# Fitting a nanobody to BcsQ

How do you grip a surface that is oily in one place and charged right beside it? This site on the cellulose biosynthesis protein BcsQ combines nonpolar side chains on helices with loops carrying acids, bases and exposed backbone. A binder has to repay each polar group it buries for the water that group gives up.

Here is the target: MAIIALVAAKGSPGVTTSALACALTWHRRLVLAECDPAGGSLLAGFLGGTLDGPRGIGELAVGELRDGNLEATFWSQLVDLDAPKRERLLLPGVVDPAQAGSVTPLWQRFADFFTELDHGDPPYDVLVDCGRLHVPGPPWPLLRAASVVLVVTRARLPEVSATRALVRAIQRDFTEHRVAPGALRLLLVGGGHGRGEISKALQLPVIARLPHDPRTAEVLTLGGTVRVGRPLLRAASELEVPIGALLDRRRARLAWPVTQEVPNAV

And the starting nanobody: QVQLVETGGGLVQPGGSLKLSCAASGSNFRNYSMGWYRQAPGKQRELVATMILNVASNSEDSVKGRFTISRDNAKNTVYLQMNSLKPEDTAVYYCNAALIINPNGNYWGQGTQVTVSS

Folding the sequences together gives this model.
């Protein structure tokens, strides 16, 4: 029960597809929030562009700035990915560019709100698609609030090089803002170099590899029908276990105050 | 507001196949998650399969691989292909449409009887 953030470097594919695959297969209650400052893609692609009226984080931002109404309106902006259960919910990202300027000043407000969903009844995990972090107005407050940050990359040299710059930028931001260490991990997509090689090159642990499954990825991007048993969706379902382990370790640390004085200062 | 009409039920021998159809009338068919439920005599209604937007998902019955849900958005229709039918599959089968943006947008068809007996 926490914020899990997904982010990628410029030119790296697969962050939104990975986020959606996880959301569709998550075993706990989940909100998938599209928080890419360049805008969301799931309404037009996966959902087929057929929803009536404006919906999502852009609407929440405009309403919050105008009336302070985030708490009152949040749930009405969600799309139920497992209707009618409302256990896997989507907060669509910005589709109207005029709303992008409204979202950027509210990243901290959204981070605080998403954190509180962990304490609701029922509680929700929040999976945040931060998109590619190189664009103006990056959702740094969401990355700082996350209990787990997954850096999504292909295991190929051009993407590894760009991903190194992203990893260092995140580490620098966390140091400068005195962020309590979250679990920063690599999520590999598709084939390429082995986990050990990538982990060594980026000096970060690899949490998992999502397989190359272009038919499923196309459906998640453009719409269509896919079975839950497909390789990408099966691997995304299994990813919840190591993420859960990281969340449990972070909870244990935060629930037990760490007094770093040496008790027997001998 | 959507109306649902199920067709394709009937009497079938064990091991046989049926394909149920559910025609939806109303606007914005794509805004609904479609599902099939069944209710056997003396039992509670149970989920058989859902088509959550673009992802087909089955209940515990999907483990057996006998039933397949599919959707044709051009025809506003959802299907349930039922293969290798058993007497235990005898029930009234209901189509369900759940609006993905409003928790109160949940609609049911009248049901179609499926009877599996020799």
């Amino acid at each position: 029960m926490a914020i899990i953030a997904l982010v990628a470097a410029k030119g790296s594919p697969g962050v939104t597809t990975s986020a959606l695959a996880c959301a569709l297969t998550w075993h706990r209650r989940l909100v998938l929030a599209e928080c890419d400052p360049a805008g969301g893609s799931l309404l037009a692609g996966f959902l087929g562009g057929t929803l009536d009226g404006p919906r999502g984080i852009g609407e929440l931002a405009v309403g919050e700035l105008r009336d302070g109404n985030l708490e009152a309106t949040f749930w009405s902006q969600l799309v139920d990915l497992d209707a009618p259960k409302r256990e896997r919910l989507l907060l669509p990202g910005v589709v109207d560019p005029a709303q992008a300027g409204s979202v950027t000043p509210l990243w901290q407000r959204f981070a605080d709100f998403f954190t509180e969903l962990d304490h609701g009844d029922p509680p929700y995990d929040v999976l945040v698609d931060c998109g590619r972090l190189h664009v103006p107005g990056p959702p740094w407050p969401l990355l700082r609030a996350a209990s787990v940050v997954l850096v999504v990359t292909r295991a190929r040299l051009p993407e590894v090089s760009a991903t190194r710059a992203l990893v260092r930028a995140i580490q620098r931001d966390f140091t400068e803002h005195r962020v309590a260490p979250g679990a920063l991990r690599l999520l590999l997509v598709g084939g390429g170099h082995g986990r050990g090689e990538i982990s060594k090159a980026l000096q970060l642990p690899v949490i998992a590899r999502l397989p190359h499954d272009p038919r499923t990825a196309e459906v998640l991007t453009l719409g269509g029908t896919v079975r839950v048993g497909r390789p990408l969706l099966r691997a995304a379902s299994e990813l919840e276990v190591p993420i859960g382990a990281l969340l449990d370790r972070r909870r244990a640390r935060l629930a037990w105050p760490v007094t770093q004085e040496v008790p027997n200062a001998v | 507001q959507v109306q649902l009409v199920e067709t394709g039920g009937g009497l079938v021998q064990p091991g046989g196949s049926l394909k149920l159809s559910c025609a939806a009338s109303g606007s914005n068919f794509r805004n609904y998650s479609m599902g099939w439920y069944r209710q056997a005599p003396g039992k509670q209604r149970e989920l058989v399969a859902t088509m959550i937007l673009n992802v087909a998902s089955n209940s515990e019955d999907s483990v057996k691989g006998r039933f397949t849900i599919s959707r044709d958005n051009a025809k506003n229709t959802v299907y349930l292909q039922m293969n290798s039918l058993k007497p235990e599959d005898t029930a009234v089968y209901y189509c369900n449409a759940a609006l993905i943006i409003n928790p109160n947008g949940n609609y049911w068809g009248q049901g179609t009887q499926v009877t599996v007996s020799s």

Numbering runs sequentially along each chain, not by an antibody scheme. Every structure, and the effect of every swap, is computed rather than measured. We compare each variant with the running best, initially this starting nanobody.

1. For leucine in place of Asn31, in CDR1, the predicted binding call is a gain. Asparagine rests against target Leu51, while leucine touches target Thr50 too. A nonpolar side chain plausibly suits that patch, even though hydrogen bonds from binder Asn28 and Ser33 drop out. Leu31 carries forward.

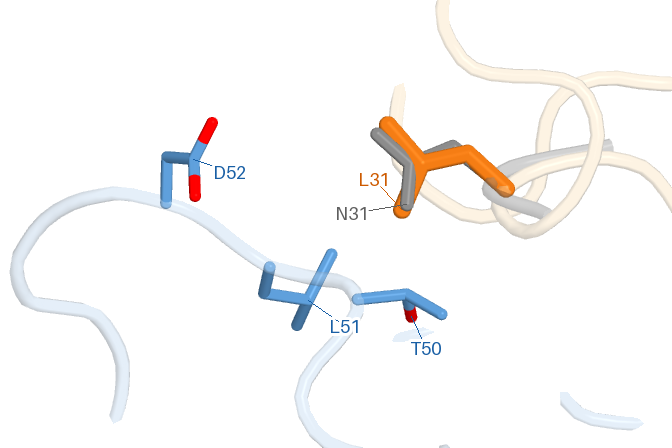
Leucine (new, orange) in place of Asn31 (old, gray), with target Thr50, Leu51 and Asp52 in blue. Dashes in these pictures mark polar contacts in a single prediction; only those that persist from model to model count as bonds in the text.

2. The way I read the prediction, proline in place of Leu31 with arginine in place of Pro103 is a large loss for binding. The old residues meet target Thr50 and Leu51 from CDR1, and Arg86 from CDR3. The variant cannot be placed reliably, so contacts cannot tell us which swap hurts. We keep neither.

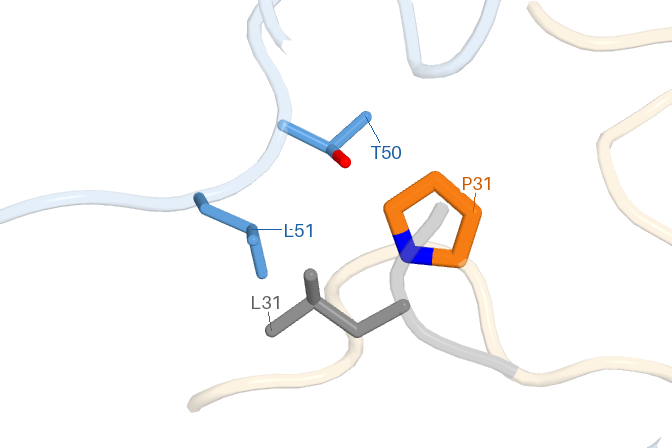
Proline in place of Leu31, laid onto the earlier pose beside target Thr50 and Leu51.

3. If we put methionine in place of Leu53 and arginine in place of Ile100, the target is expected to find a tighter partner. In CDR2, leucine touches target Leu47, whereas methionine reaches Leu20, Leu24, Phe46 and Leu81. In CDR3, arginine keeps isoleucine's contacts, adds target Phe46, and hydrogen-bonds to the backbone of Asp80 and Leu81. Longer, flexible side chains may fit better, though we cannot divide the credit. Both stay.

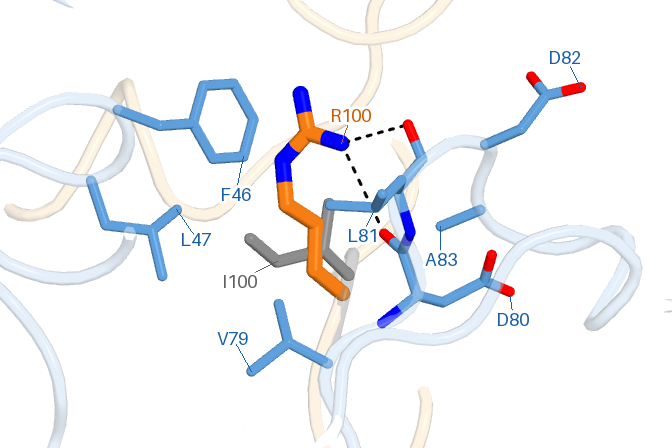
Arginine in place of Ile100, near target Phe46, Val79, Asp80 and Leu81.

4. Per the model, leucine in place of Ile101, in CDR3, probably lowers affinity. Both isomers lie against target Leu51 and Arg55, but binder Leu31 now loses touch with Leu51, which may be the cost. Isoleucine stays.

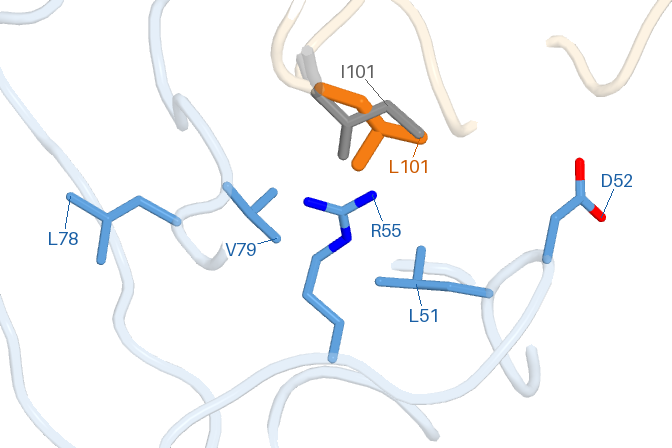
Leucine in place of Ile101, with target Leu51, Arg55 and Val79.

5. For tryptophan in place of Val55 with aspartate in place of Asn104, the computed call is a large loss. Valine, in CDR2, nestles against target Val228 and Leu233, while asparagine, in CDR3, only grazes target Arg86. Tryptophan may be too bulky, but with paired swaps and no trustworthy placement, that is a guess. Both are dropped.

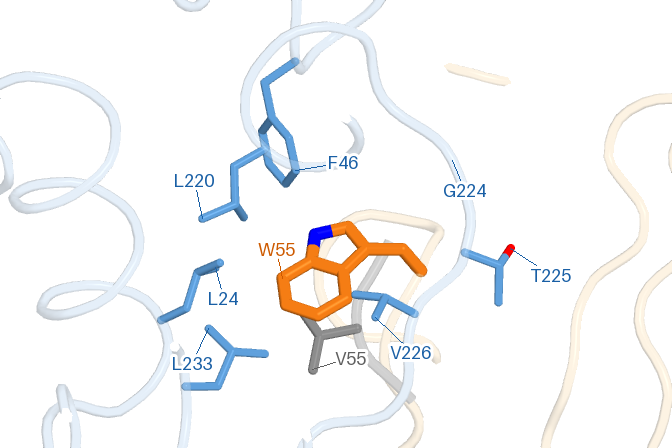
Tryptophan in place of Val55, among target Leu24, Phe46, Val226 and Leu233.

6. As I see it, methionine in place of Arg30 with histidine in place of Leu99 is a predicted gain. In CDR1, methionine gives up arginine's hydrogen bonds to the backbone of target Gly45 and Phe46 but stays against Leu47, a fitting nonpolar neighbour. Binder position 99, in CDR3, hardly reaches target Ala83 either way. These contacts do not clearly explain the gain. Both swaps join the running best.

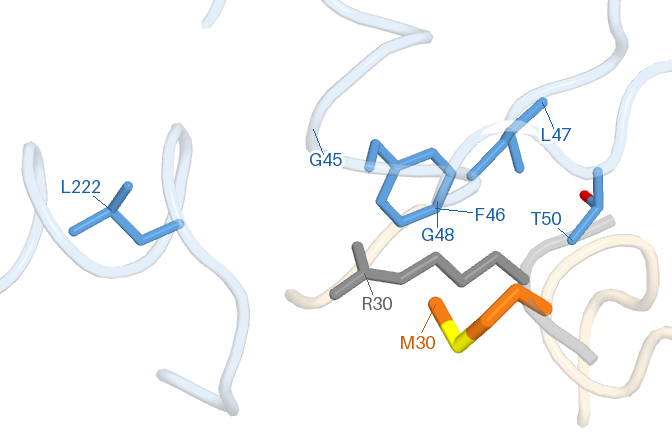
Methionine in place of Arg30, beside target Gly45, Phe46 and Leu47.

7. With glutamine in place of Ile52, in CDR2, the target is predicted to find a looser partner. The side chain keeps target Asp82 and trades Arg88 for Leu24. Setting an amide against leucine may cost hydration without repayment. We retain isoleucine.

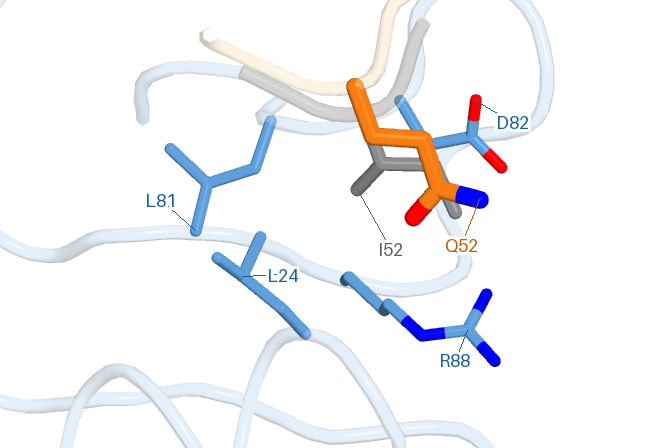
Glutamine in place of Ile52, with target Leu24, Asp82 and Arg88.

8. According to the model, asparagine in place of Ser33, in CDR1, probably boosts affinity. Serine by now has its hydrogen bond to the backbone of target Ala83 again, and asparagine makes one too. The benefit may be indirect, since binder Ile52 picks up target Leu24 and binder Met53 picks up target Leu42, although some hydrogen bonds elsewhere disappear. Asn33 carries forward.

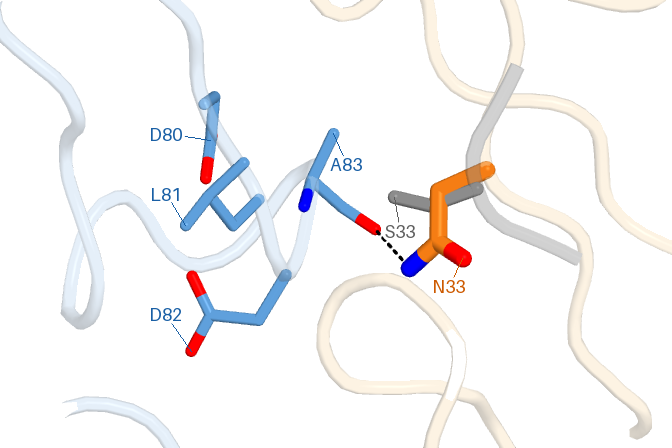
Asparagine in place of Ser33, along target Asp80 to Ala83.

9. For aspartate in place of the binder's Thr50, in CDR2, the modelled call is a loss. Threonine merely brushes target Ala83 and Lys85, while aspartate forms a salt bridge with that lysine. The bridge may not repay the cost of dehydrating a charge, and binder Met53 and Val55 each lose nonpolar contact. Threonine stays.

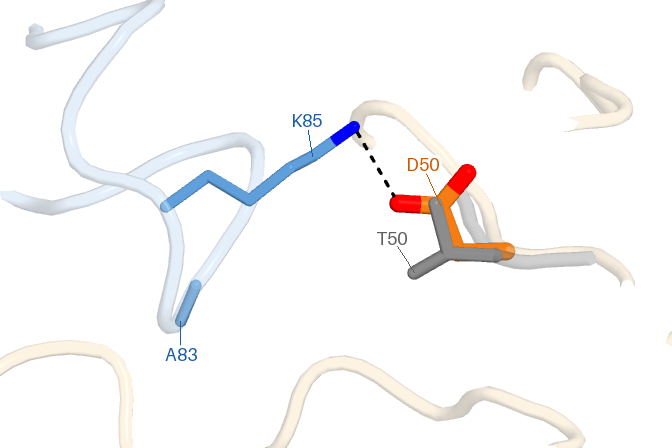
Aspartate in place of binder Thr50, near target Ala83 and Lys85.

10. I read arginine in place of Asn54, in CDR2, as a large predicted loss. Asparagine hydrogen-bonds to the backbone of target Val219 and Gly224. Arginine bonds to that of Phe46 instead, and binder Ile52 and Met53 shed contacts. The compact amide seems better matched to this stretch of backbone, and we keep it.

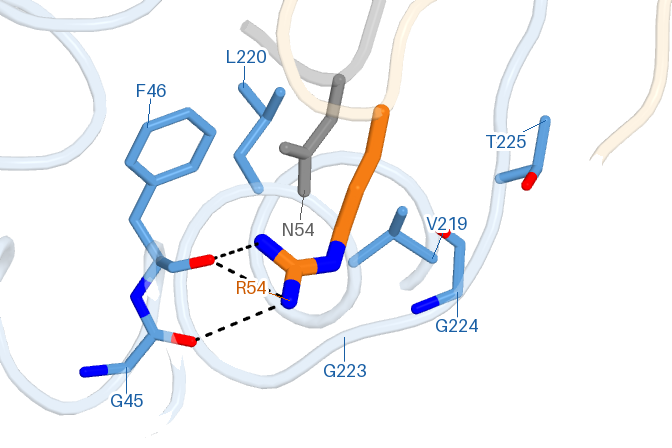
Arginine in place of Asn54, with target Phe46, Val219 and Gly224.

11. Put methionine in place of Asn33, and the target is expected to find a far looser partner. Methionine touches target Asp82 and Ala83, but its side chain cannot donate asparagine's hydrogen bond to the Ala83 backbone. This loop apparently prefers a polar neighbour. Asn33 remains.

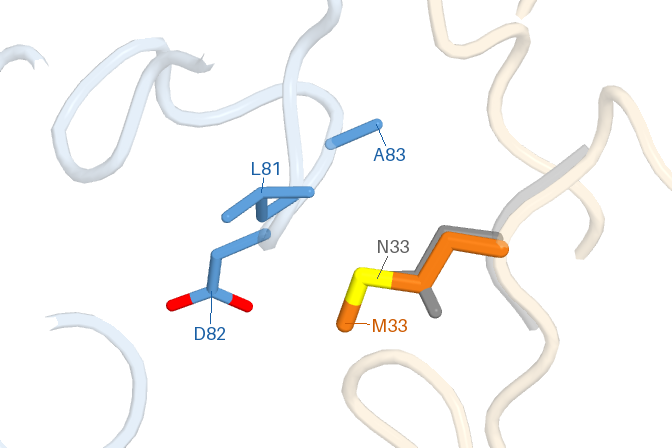
Methionine in place of Asn33, beside target Leu81, Asp82 and Ala83.

12. Per the model, aspartate in place of Ile101 probably lowers affinity sharply. Isoleucine's packing against target Leu51, Arg55 and Val79 gives way to a salt bridge with Arg55, and binder Met30 loses its contacts too. I infer that covering this patch matters more than pairing its charge. We discard the swap.

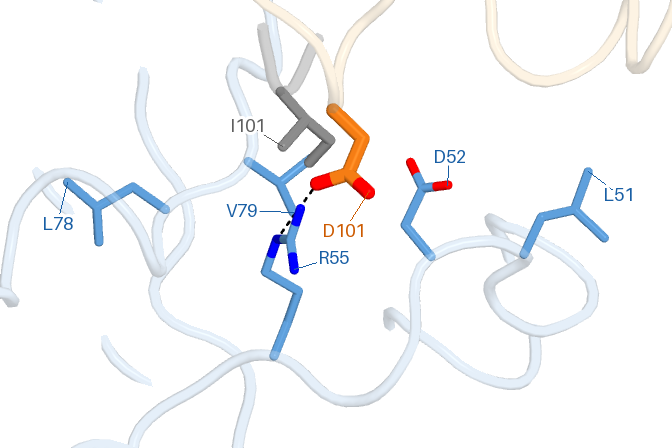
Aspartate in place of Ile101, with target Leu51, Arg55 and Val79.

13. For histidine in place of Asn54 with proline in place of Ala98, the predicted call is a large loss. Histidine keeps the hydrogen bond to target Gly224 but loses the one to Val219. Proline, in CDR3, touches target Ala83 and Pro84 as alanine does. Histidine's bulk or proline's rigidity could be responsible, and neither is kept.

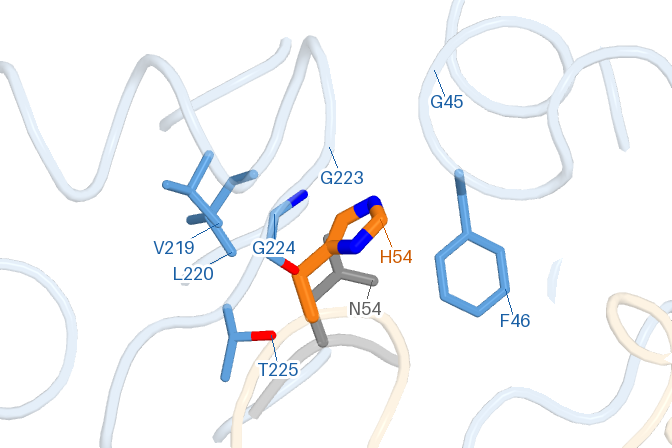
Histidine in place of Asn54, near target Phe46, Val219 and Gly224.

14. To my eye, leucine in place of Ile101, tried on the present running best, is a non-event for predicted binding. Both isomers cover target Leu51, Arg55 and Val79. This time binder Leu31 keeps its contact, which may explain why the earlier penalty is absent. Isoleucine stays.

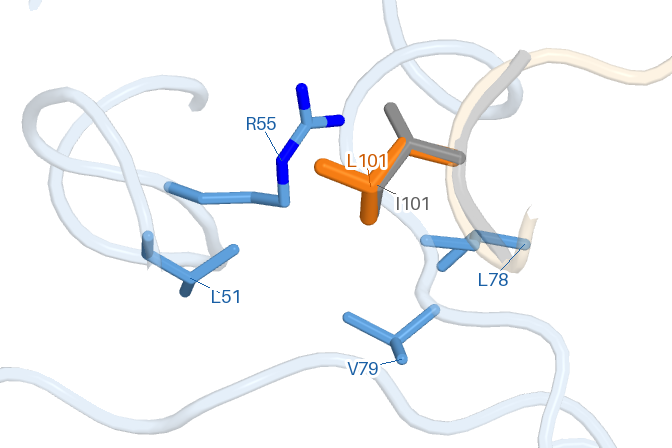
Leucine in place of Ile101, among target Leu51, Arg55, Leu78 and Val79.

15. If we restore leucine in place of Met53 and isoleucine in place of Arg100, the target is predicted to find a looser partner. Leucine misses target Leu20, Leu24 and Leu42, while isoleucine gives up target Phe46 and the hydrogen bond to Leu81. This again supports the longer pair without separating their roles. The running best stands.

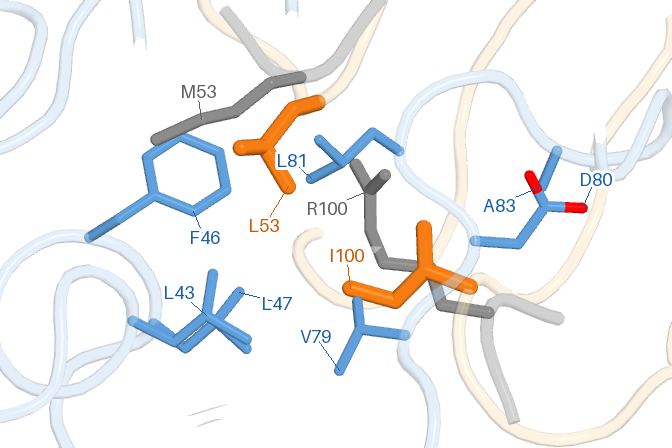
Isoleucine in place of Arg100 and leucine in place of Met53, with target Phe46, Val79 and Leu81.

16. In the model, serine in place of His99 with threonine in place of Arg100 probably lowers affinity. Binder position 99 still only skims target Ala83. Threonine keeps the backbone pairing with target Asp80 but loses Phe46, Val79 and the bond to Leu81. I suspect the missing arginine, though this variant does not isolate it. Neither swap stays.

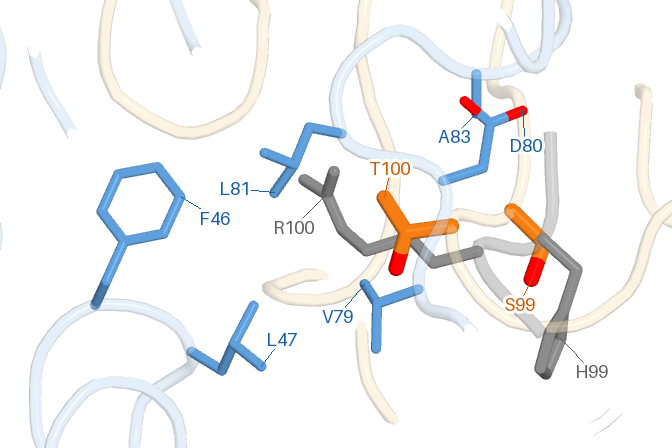
Threonine in place of Arg100 and serine in place of His99, near target Phe46, Asp80 and Ala83.

The overall best is variant 8, which brings together the new Met30, Leu31, Asn33, Met53, His99 and Arg100. It is predicted to bind far better than the start, with a confidently modelled interface.

Its sequence: QVQLVETGGGLVQPGGSLKLSCAASGSNFMLYNMGWYRQAPGKQRELVATMIMNVASNSEDSVKGRFTISRDNAKNTVYLQMNSLKPEDTAVYYCNAAHRINPNGNYWGQGTQVTVSS

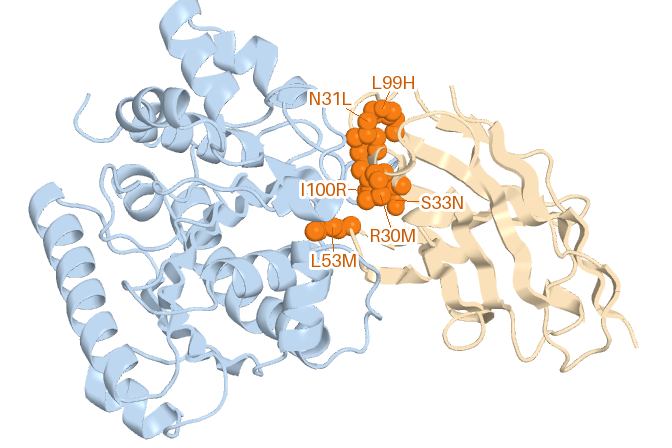
The final complex, with the target pale blue, the binder pale orange and the changed side chains as orange spheres.

So what does BcsQ want? The predictions favor nonpolar cover, anchored by hydrogen bonds to its backbone. In CDR2, that means nonpolar Ile52, flexible Met53 and compact Val55 around target Leu24, with the small amide of binder Asn54 reaching target Val219 and Gly224. The binder's backbone at 54 and 56 pairs with target Val226.

In CDR1, they favor leucine at 31 against target Leu51, and asparagine at 33 bonding to target Ala83. In CDR3, they favor a branched nonpolar residue at 101, preferably isoleucine, and a long hydrogen-bond donor, arginine, at 100. Support for binder Met30, Met53, His99 and Arg100 comes only from paired swaps.

On the binder, the predictions argue against bulk at 54, glutamine at 52, methionine at 33, and aspartate at 50 or 101, where a new salt bridge comes at the expense of packing.